The target was a tetratricopeptide repeat-containing protein from Rhizomicrobium.

Target sequence, possibly a single domain: MKRMMAALSLSCLALAPLAHAADAKLSDCVSMQKQVSTALENAVSNPNAESARQEAQNGRSFCTSRLYDKGVAHYAKALELLNKS

Starting nanobody, numbered sequentially along the chain: QVQLQESGGGLVQAGGSLRLSCAASGSDSKIEAMGWYRQAPGKEREQVAGIVIFDFIWYADSVKGRFTISRDNDTVYLQMNSLKPEDTAVYYCAASLDLSGDDFDDLDYWGQGTQVTVSS

Co-folded model of the target and the binder:
Amino acid sequence: MKRMMAALSLSCLALAPLAHAADAKLSDCVSMQKQVSTALENAVSNPNAESARQEAQNGRSFCTSRLYDKGVAHYAKALELLNKS
Amino acid sequence: QVQLQESGGGLVQAGGSLRLSCAASGSDSKIEAMGWYRQAPGKEREQVAGIVIFDFIWYADSVKGRFTISRDNDTVYLQMNSLKPEDTAVYYCAASLDLSGDDFDDLDYWGQGTQVTVSS
């Protein structure tokens, strides 16, 4: 057994933007869920909170279907909505 | 650090059921990923099922609809129904304190394994 932290070395892909549709993994879904959950807790009065929750639900649905690229994109949209006023 | 103890293996007739359990101990940190793997003699180890935080769950195609993974704190279970002789293998529990992006390929801690034998 090997720890995969070492396998994530900073290859050429390390210069890529935050989300690479072709490279998304389950761990990206977990990370995005953590970020969105925290952002929603801090967004009680945000007018986009309901829309952000819907995007997060879509993200979870795609991630549980192993469509990680689409799942991450929906989580990213949820965060974008929470950054709007 | 983390120690994993499997139980529930044994001999069962084809079509039968078994429930595997795996208890994790020895760490104060939250275990983010747990899973079940199996290895038949002469074959490569293969992932059977995994569960991570937020209840993201994954199954190998060969067991979908027959096996169910579940988790209660630091104990993970594998309910195996409609067992086939092809399911005969040593089943290993594995866990990691964090998920490093390999989708259950290289979990950090491993149990000793429990034999499951399905006779025809």

All structures and binding outcomes here were predicted from modeled complexes, not measured.

## Candidate 1

E32H in CDR1 and D103E in CDR3 scored below the starting nanobody, which remained the parent, the best design so far. One substitution removed a negative charge and the other lengthened an acidic side chain. Neither design docked convincingly, so contacts could not explain the difference.

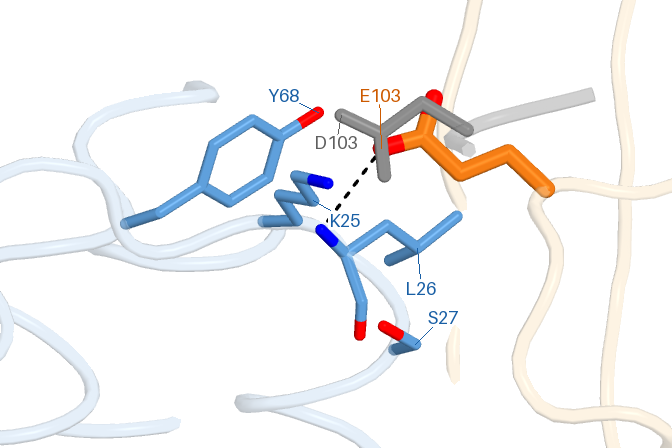
Binder D103E with target K25, L26, S27 and Y68, showing the old side chain in gray, the new one in orange and target residues in blue. Throughout, dashed lines are the polar contacts of just the one model drawn; the text counts only contacts that most of the models share.

## Candidate 2

F56A in CDR2, paired with D102T in CDR3, also scored below the parent. The pair stripped away an aromatic ring and a charge, and the binder's placement stayed uncertain.

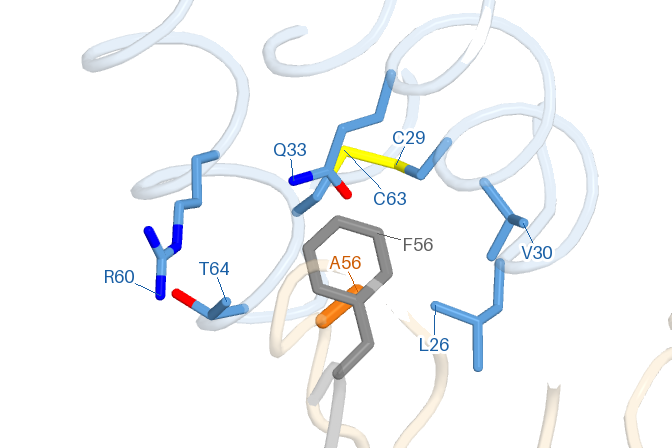
Binder F56A with target L26, V30, Q33, R60 and T64.

## Candidate 3

With F56V and W58Y, both in CDR2, the design scored below the parent. Both side chains became smaller, but with no reliable complex before or after, the cause was unclear.

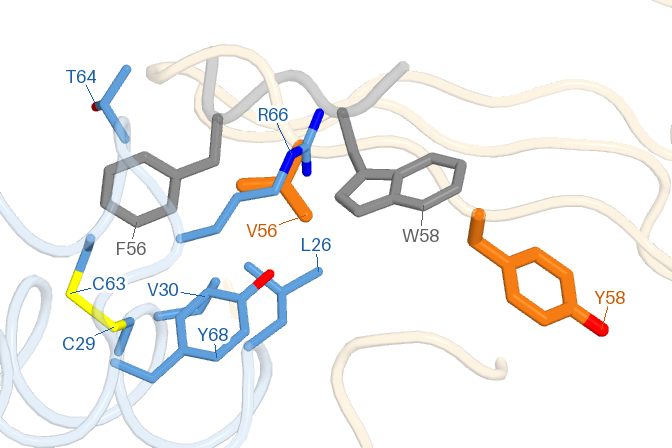
Binder F56V and W58Y with target L26, V30, T64 and R66.

## Candidate 4

W58F in CDR2 and L99I in CDR3 scored above the parent and were carried forward. A credible binding mode appeared for the first time. Binder F58 lay against target L26, T64 and R66, while binder I99 met target L26 and S27. The binder's unchanged F56 rested among target L26, C29, V30, Q33, R60 and T64, a largely helical surface. A compact phenyl ring may have fitted beside it more easily than tryptophan, although the substitutions were not tested separately.

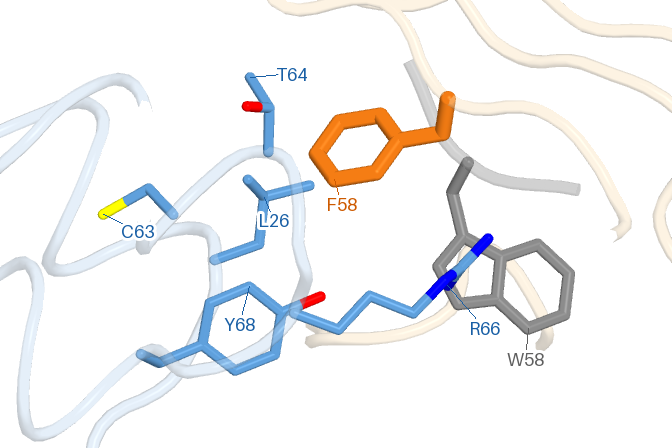
Binder W58F with target L26, C63, T64, R66 and Y68.

## Candidate 5

The CDR2 pair F56L and F58W scored below the new parent. The binder no longer had a well-defined position on the target. Leucine offered less surface to the patch around target V30 and R60, and the restored tryptophan may have been too bulky beside target L26 and T64.

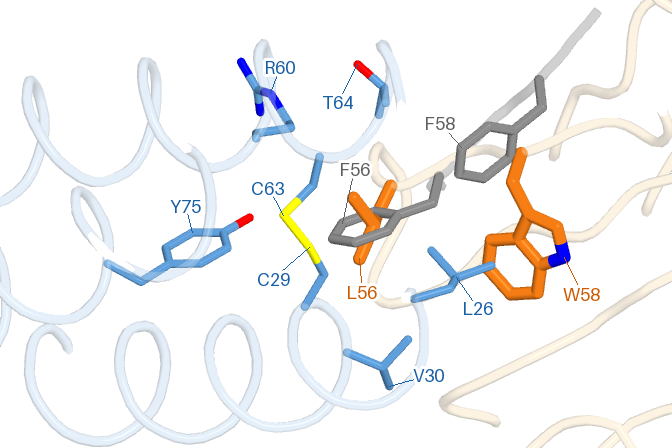
Binder F56L and F58W with target L26, V30, R60 and T64.

## Candidate 6

F56T together with F58E scored far below the parent. Both CDR2 rings gave way to polar side chains, and the docking became unreliable. Glutamate might in principle have paired with target R66, but the result suggested that this surface needed nonpolar packing more than a complementary charge.

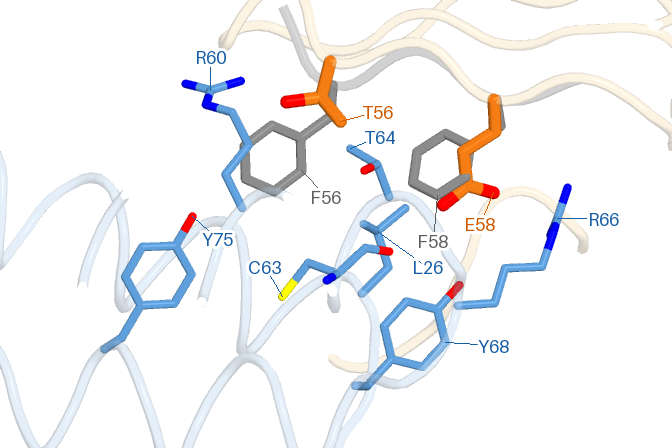
Binder F56T and F58E, laid onto the parent's pose, with target L26, R60, T64 and R66.

## Candidate 7

A design carrying F58Y in CDR2 and F104W in CDR3 scored below the parent. Both original phenylalanines had leaned on target L26, and no trustworthy complex remained once they were enlarged. The hydroxyl or the larger indole may have crowded that shared contact.

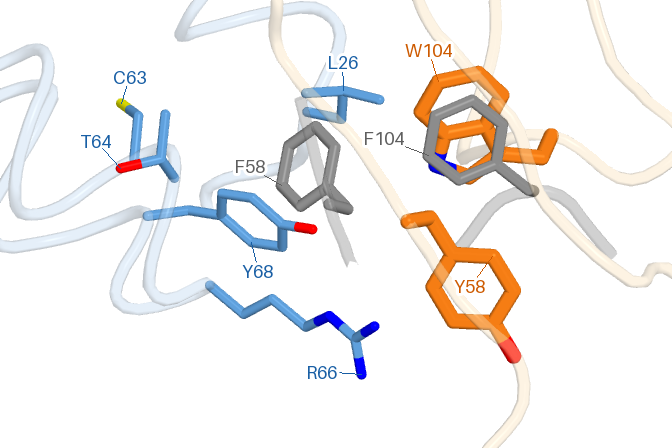
Binder F58Y and F104W with target L26, T64, R66 and Y68.

## Candidate 8

F56N, combined with the CDR3 reversion I99L, scored below the parent. The model again failed to settle on a binding mode. Leucine kept position 99 hydrophobic, whereas a small polar amide seemed a poor replacement for the ring that had covered target C29 and V30.

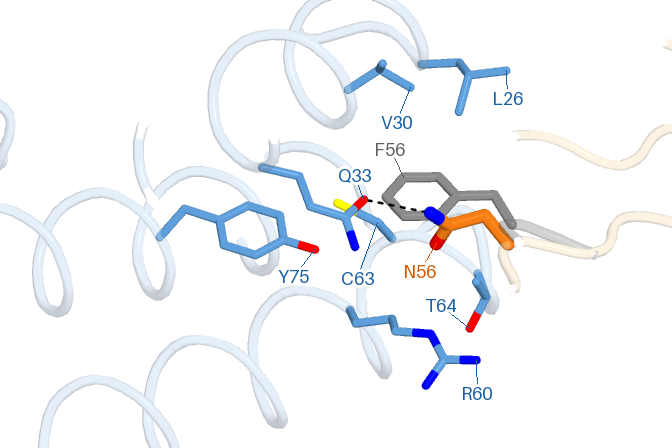
Binder F56N with target L26, V30, Q33, R60 and T64.

## Candidate 9

F54I and F56Y in CDR2 scored below the parent. Binder F54 had packed against target V30, Q33 and K34, with its backbone hydrogen-bonded to target R60. The variant could not be placed with confidence. Losing that ring or adding a hydroxyl at the closely surrounded position 56 could each have been responsible.

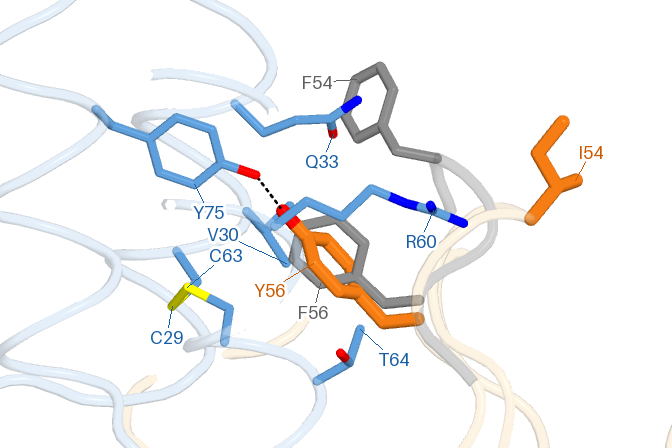
Binder F54I and F56Y with target V30, Q33, R60 and T64.

## Candidate 10

Introducing I53Y and F56S into CDR2 gave a design that scored below the parent. Binder I53 and F56 had both contacted target V30, and the variant lacked a dependable pose. Tyrosine at 53 apparently could not make up for the surface lost with serine at 56.

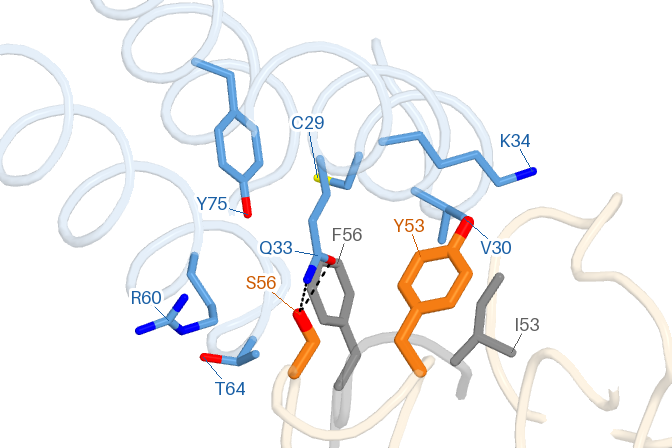
Binder I53Y and F56S with target V30, Q33, K34 and R60.

## Candidate 11

L97N and I99L, both in CDR3, scored about level with the parent, which was kept. Binder position 97 had no consistent target contact in either form. Binder L99 still reached target L26 but no longer S27, and the backbone of binder D102 lost its hydrogen bond to target Y68. This tolerance for leucine hinted that W58F had been the more important change in candidate 4.

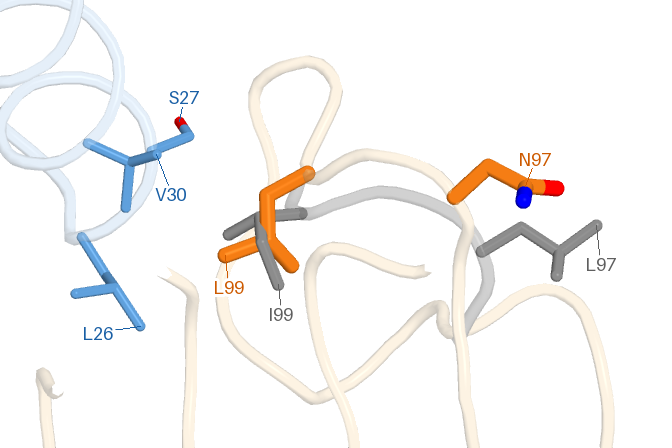
Binder L97N and I99L with target L26, S27 and V30.

## Candidate 12

D55F with F56L in CDR2 scored roughly the same as the parent and was not adopted. Binder D55 had only grazed target R60, whereas F55 packed against target Q33. Binder L56 held on to target C29, V30, R60 and T64 but let go of L26 and Q33. Binder I53 gained target K34, while binder F54 lost target Q33, K34 and its hydrogen bond to R60. The new ring may have offset the smaller side chain at 56.

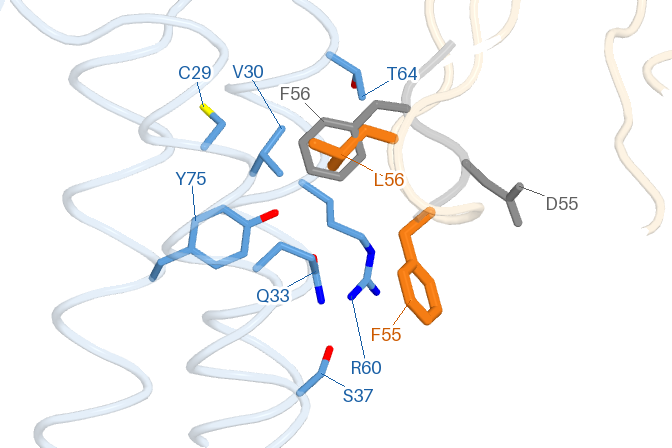
Binder D55F and F56L with target C29, V30, Q33, R60 and T64.

## Candidate 13

The CDR2 substitutions D55Y and I57L scored above the parent, and this design took its place. Binder Y55 packed against target Q33 and R60, hydrogen-bonding to Q33 and, through its own backbone, to R60. It effectively took over from binder F54, which lost its contacts with target Q33, K34 and R60. Binder I53 now reached target Q33, and binder F56 extended to target C63 and Y75.

Binder position 57 merely brushed target T64 before and after, so tyrosine was the likelier source of the gain. Its ring and hydroxyl plausibly suited long side chains with polar tips.

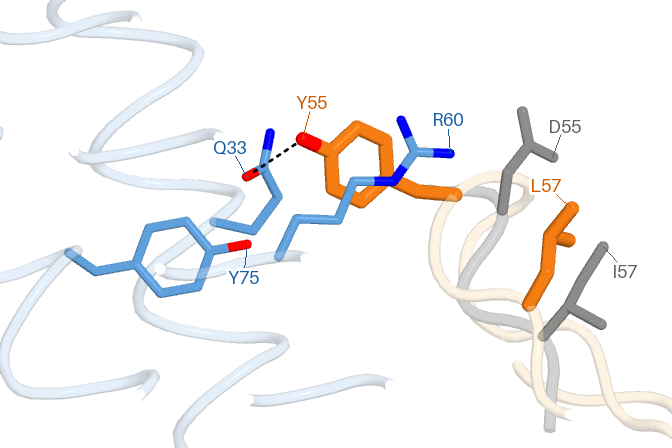
Binder D55Y and I57L with target Q33, R60 and Y75.

## Candidate 14

L57R and F58R in CDR2 scored far below the parent. Binder R57 stayed marginal at target T64. Binder R58 gained a hydrogen bond to target Y68, but gave up target L26 and T64 and brought its positive charge close to target R66. The binder also lost the hydrogen bonds from framework Q47 to target R66 and from Y55 to target R60, along with F56's contact with target Y75. Repulsion and the missing ring probably outweighed new packing on target V30 and L26 elsewhere.

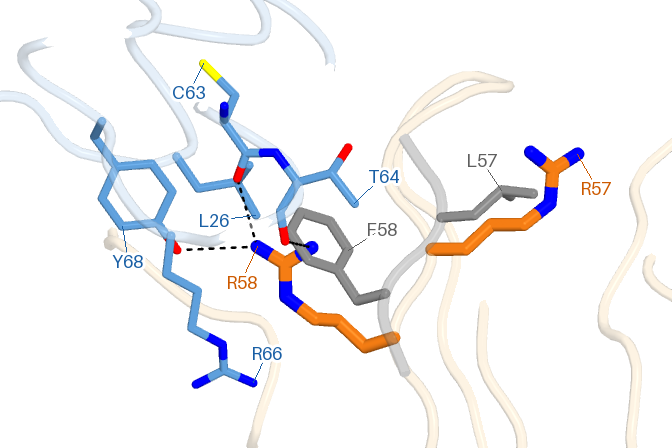
Binder L57R and F58R with target L26, T64, R66 and Y68.

## Candidate 15

Changing CDR2 by I53V and Y55Q produced a design that scored below the parent. The shorter binder V53 lost target Q33 and scarcely reached V30. Binder Q55 kept the backbone hydrogen bond to target R60 but none of tyrosine's side-chain contacts. Binder F54 returned to target Q33, K34 and R60, while binder F56 withdrew from target C63 and Y75. The loop appeared to have slipped back toward its earlier arrangement.

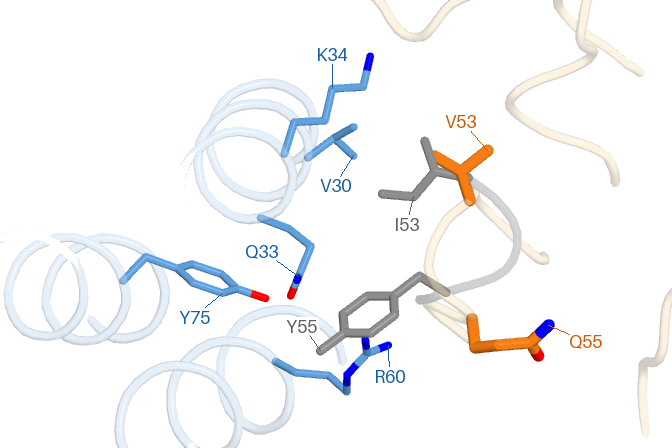
Binder I53V and Y55Q with target V30, Q33, K34 and R60.

## Candidate 16

A33T in CDR1 and F54D in CDR2 scored above the parent and were retained. Neither binder position held a steady contact with the target before or after, so direct contacts did not explain the gain. Replacing an idle hydrophobic ring with aspartate may have favored the loop shape that presented binder Y55.

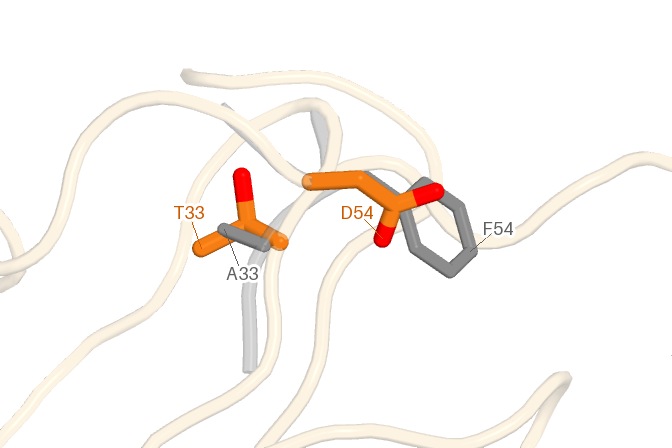
Binder A33T and F54D, with no target residue close enough to be drawn.

## The final design

Candidate 16 was the best overall, carrying A33T, F54D, D55Y, I57L, W58F and L99I. It scored far above the starting nanobody, with a moderately confident predicted interface.

Final sequence: QVQLQESGGGLVQAGGSLRLSCAASGSDSKIETMGWYRQAPGKEREQVAGIVIDYFLFYADSVKGRFTISRDNDTVYLQMNSLKPEDTAVYYCAASLDISGDDFDDLDYWGQGTQVTVSS

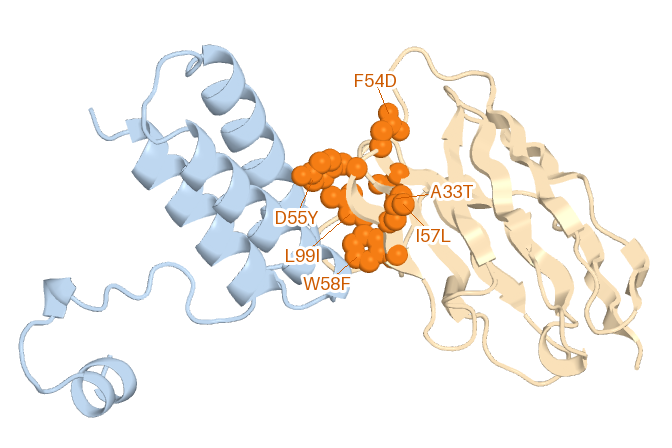
The whole final complex, with the target in pale blue, the binder in pale orange and side chains that differ from the start as orange spheres.

## What the predictions favored

The predictions favored an aromatic CDR2 laid across the target's helices. Binder F56 was central, contacting target C29, V30, Q33, R60, C63, T64 and Y75, while binder F58 covered target L26, C63, T64 and R66. Tyrosine was preferred at binder position 55, packing on target Q33 and R60 with a backbone hydrogen bond to R60. Binder I53 added nonpolar bulk at target V30 and Q33, and binder I99 and F104 closed around target L26, with leucine also tolerated at 99.

Polar contacts completed the modeled interface, though their contributions were never isolated. Binder E32 formed a salt bridge with target K34, and binder Q47, D103 and the G101 backbone hydrogen-bonded to target R66, Y68 and the S27 backbone, respectively. Binder D102 rested against target K25.

The predictions disfavored small or polar side chains at binder position 56, larger rings at 58 and especially charge at 58, where both glutamate and arginine appeared in designs that scored far below their parents. Because every candidate carried paired substitutions, these preferences remained inferences about individual positions.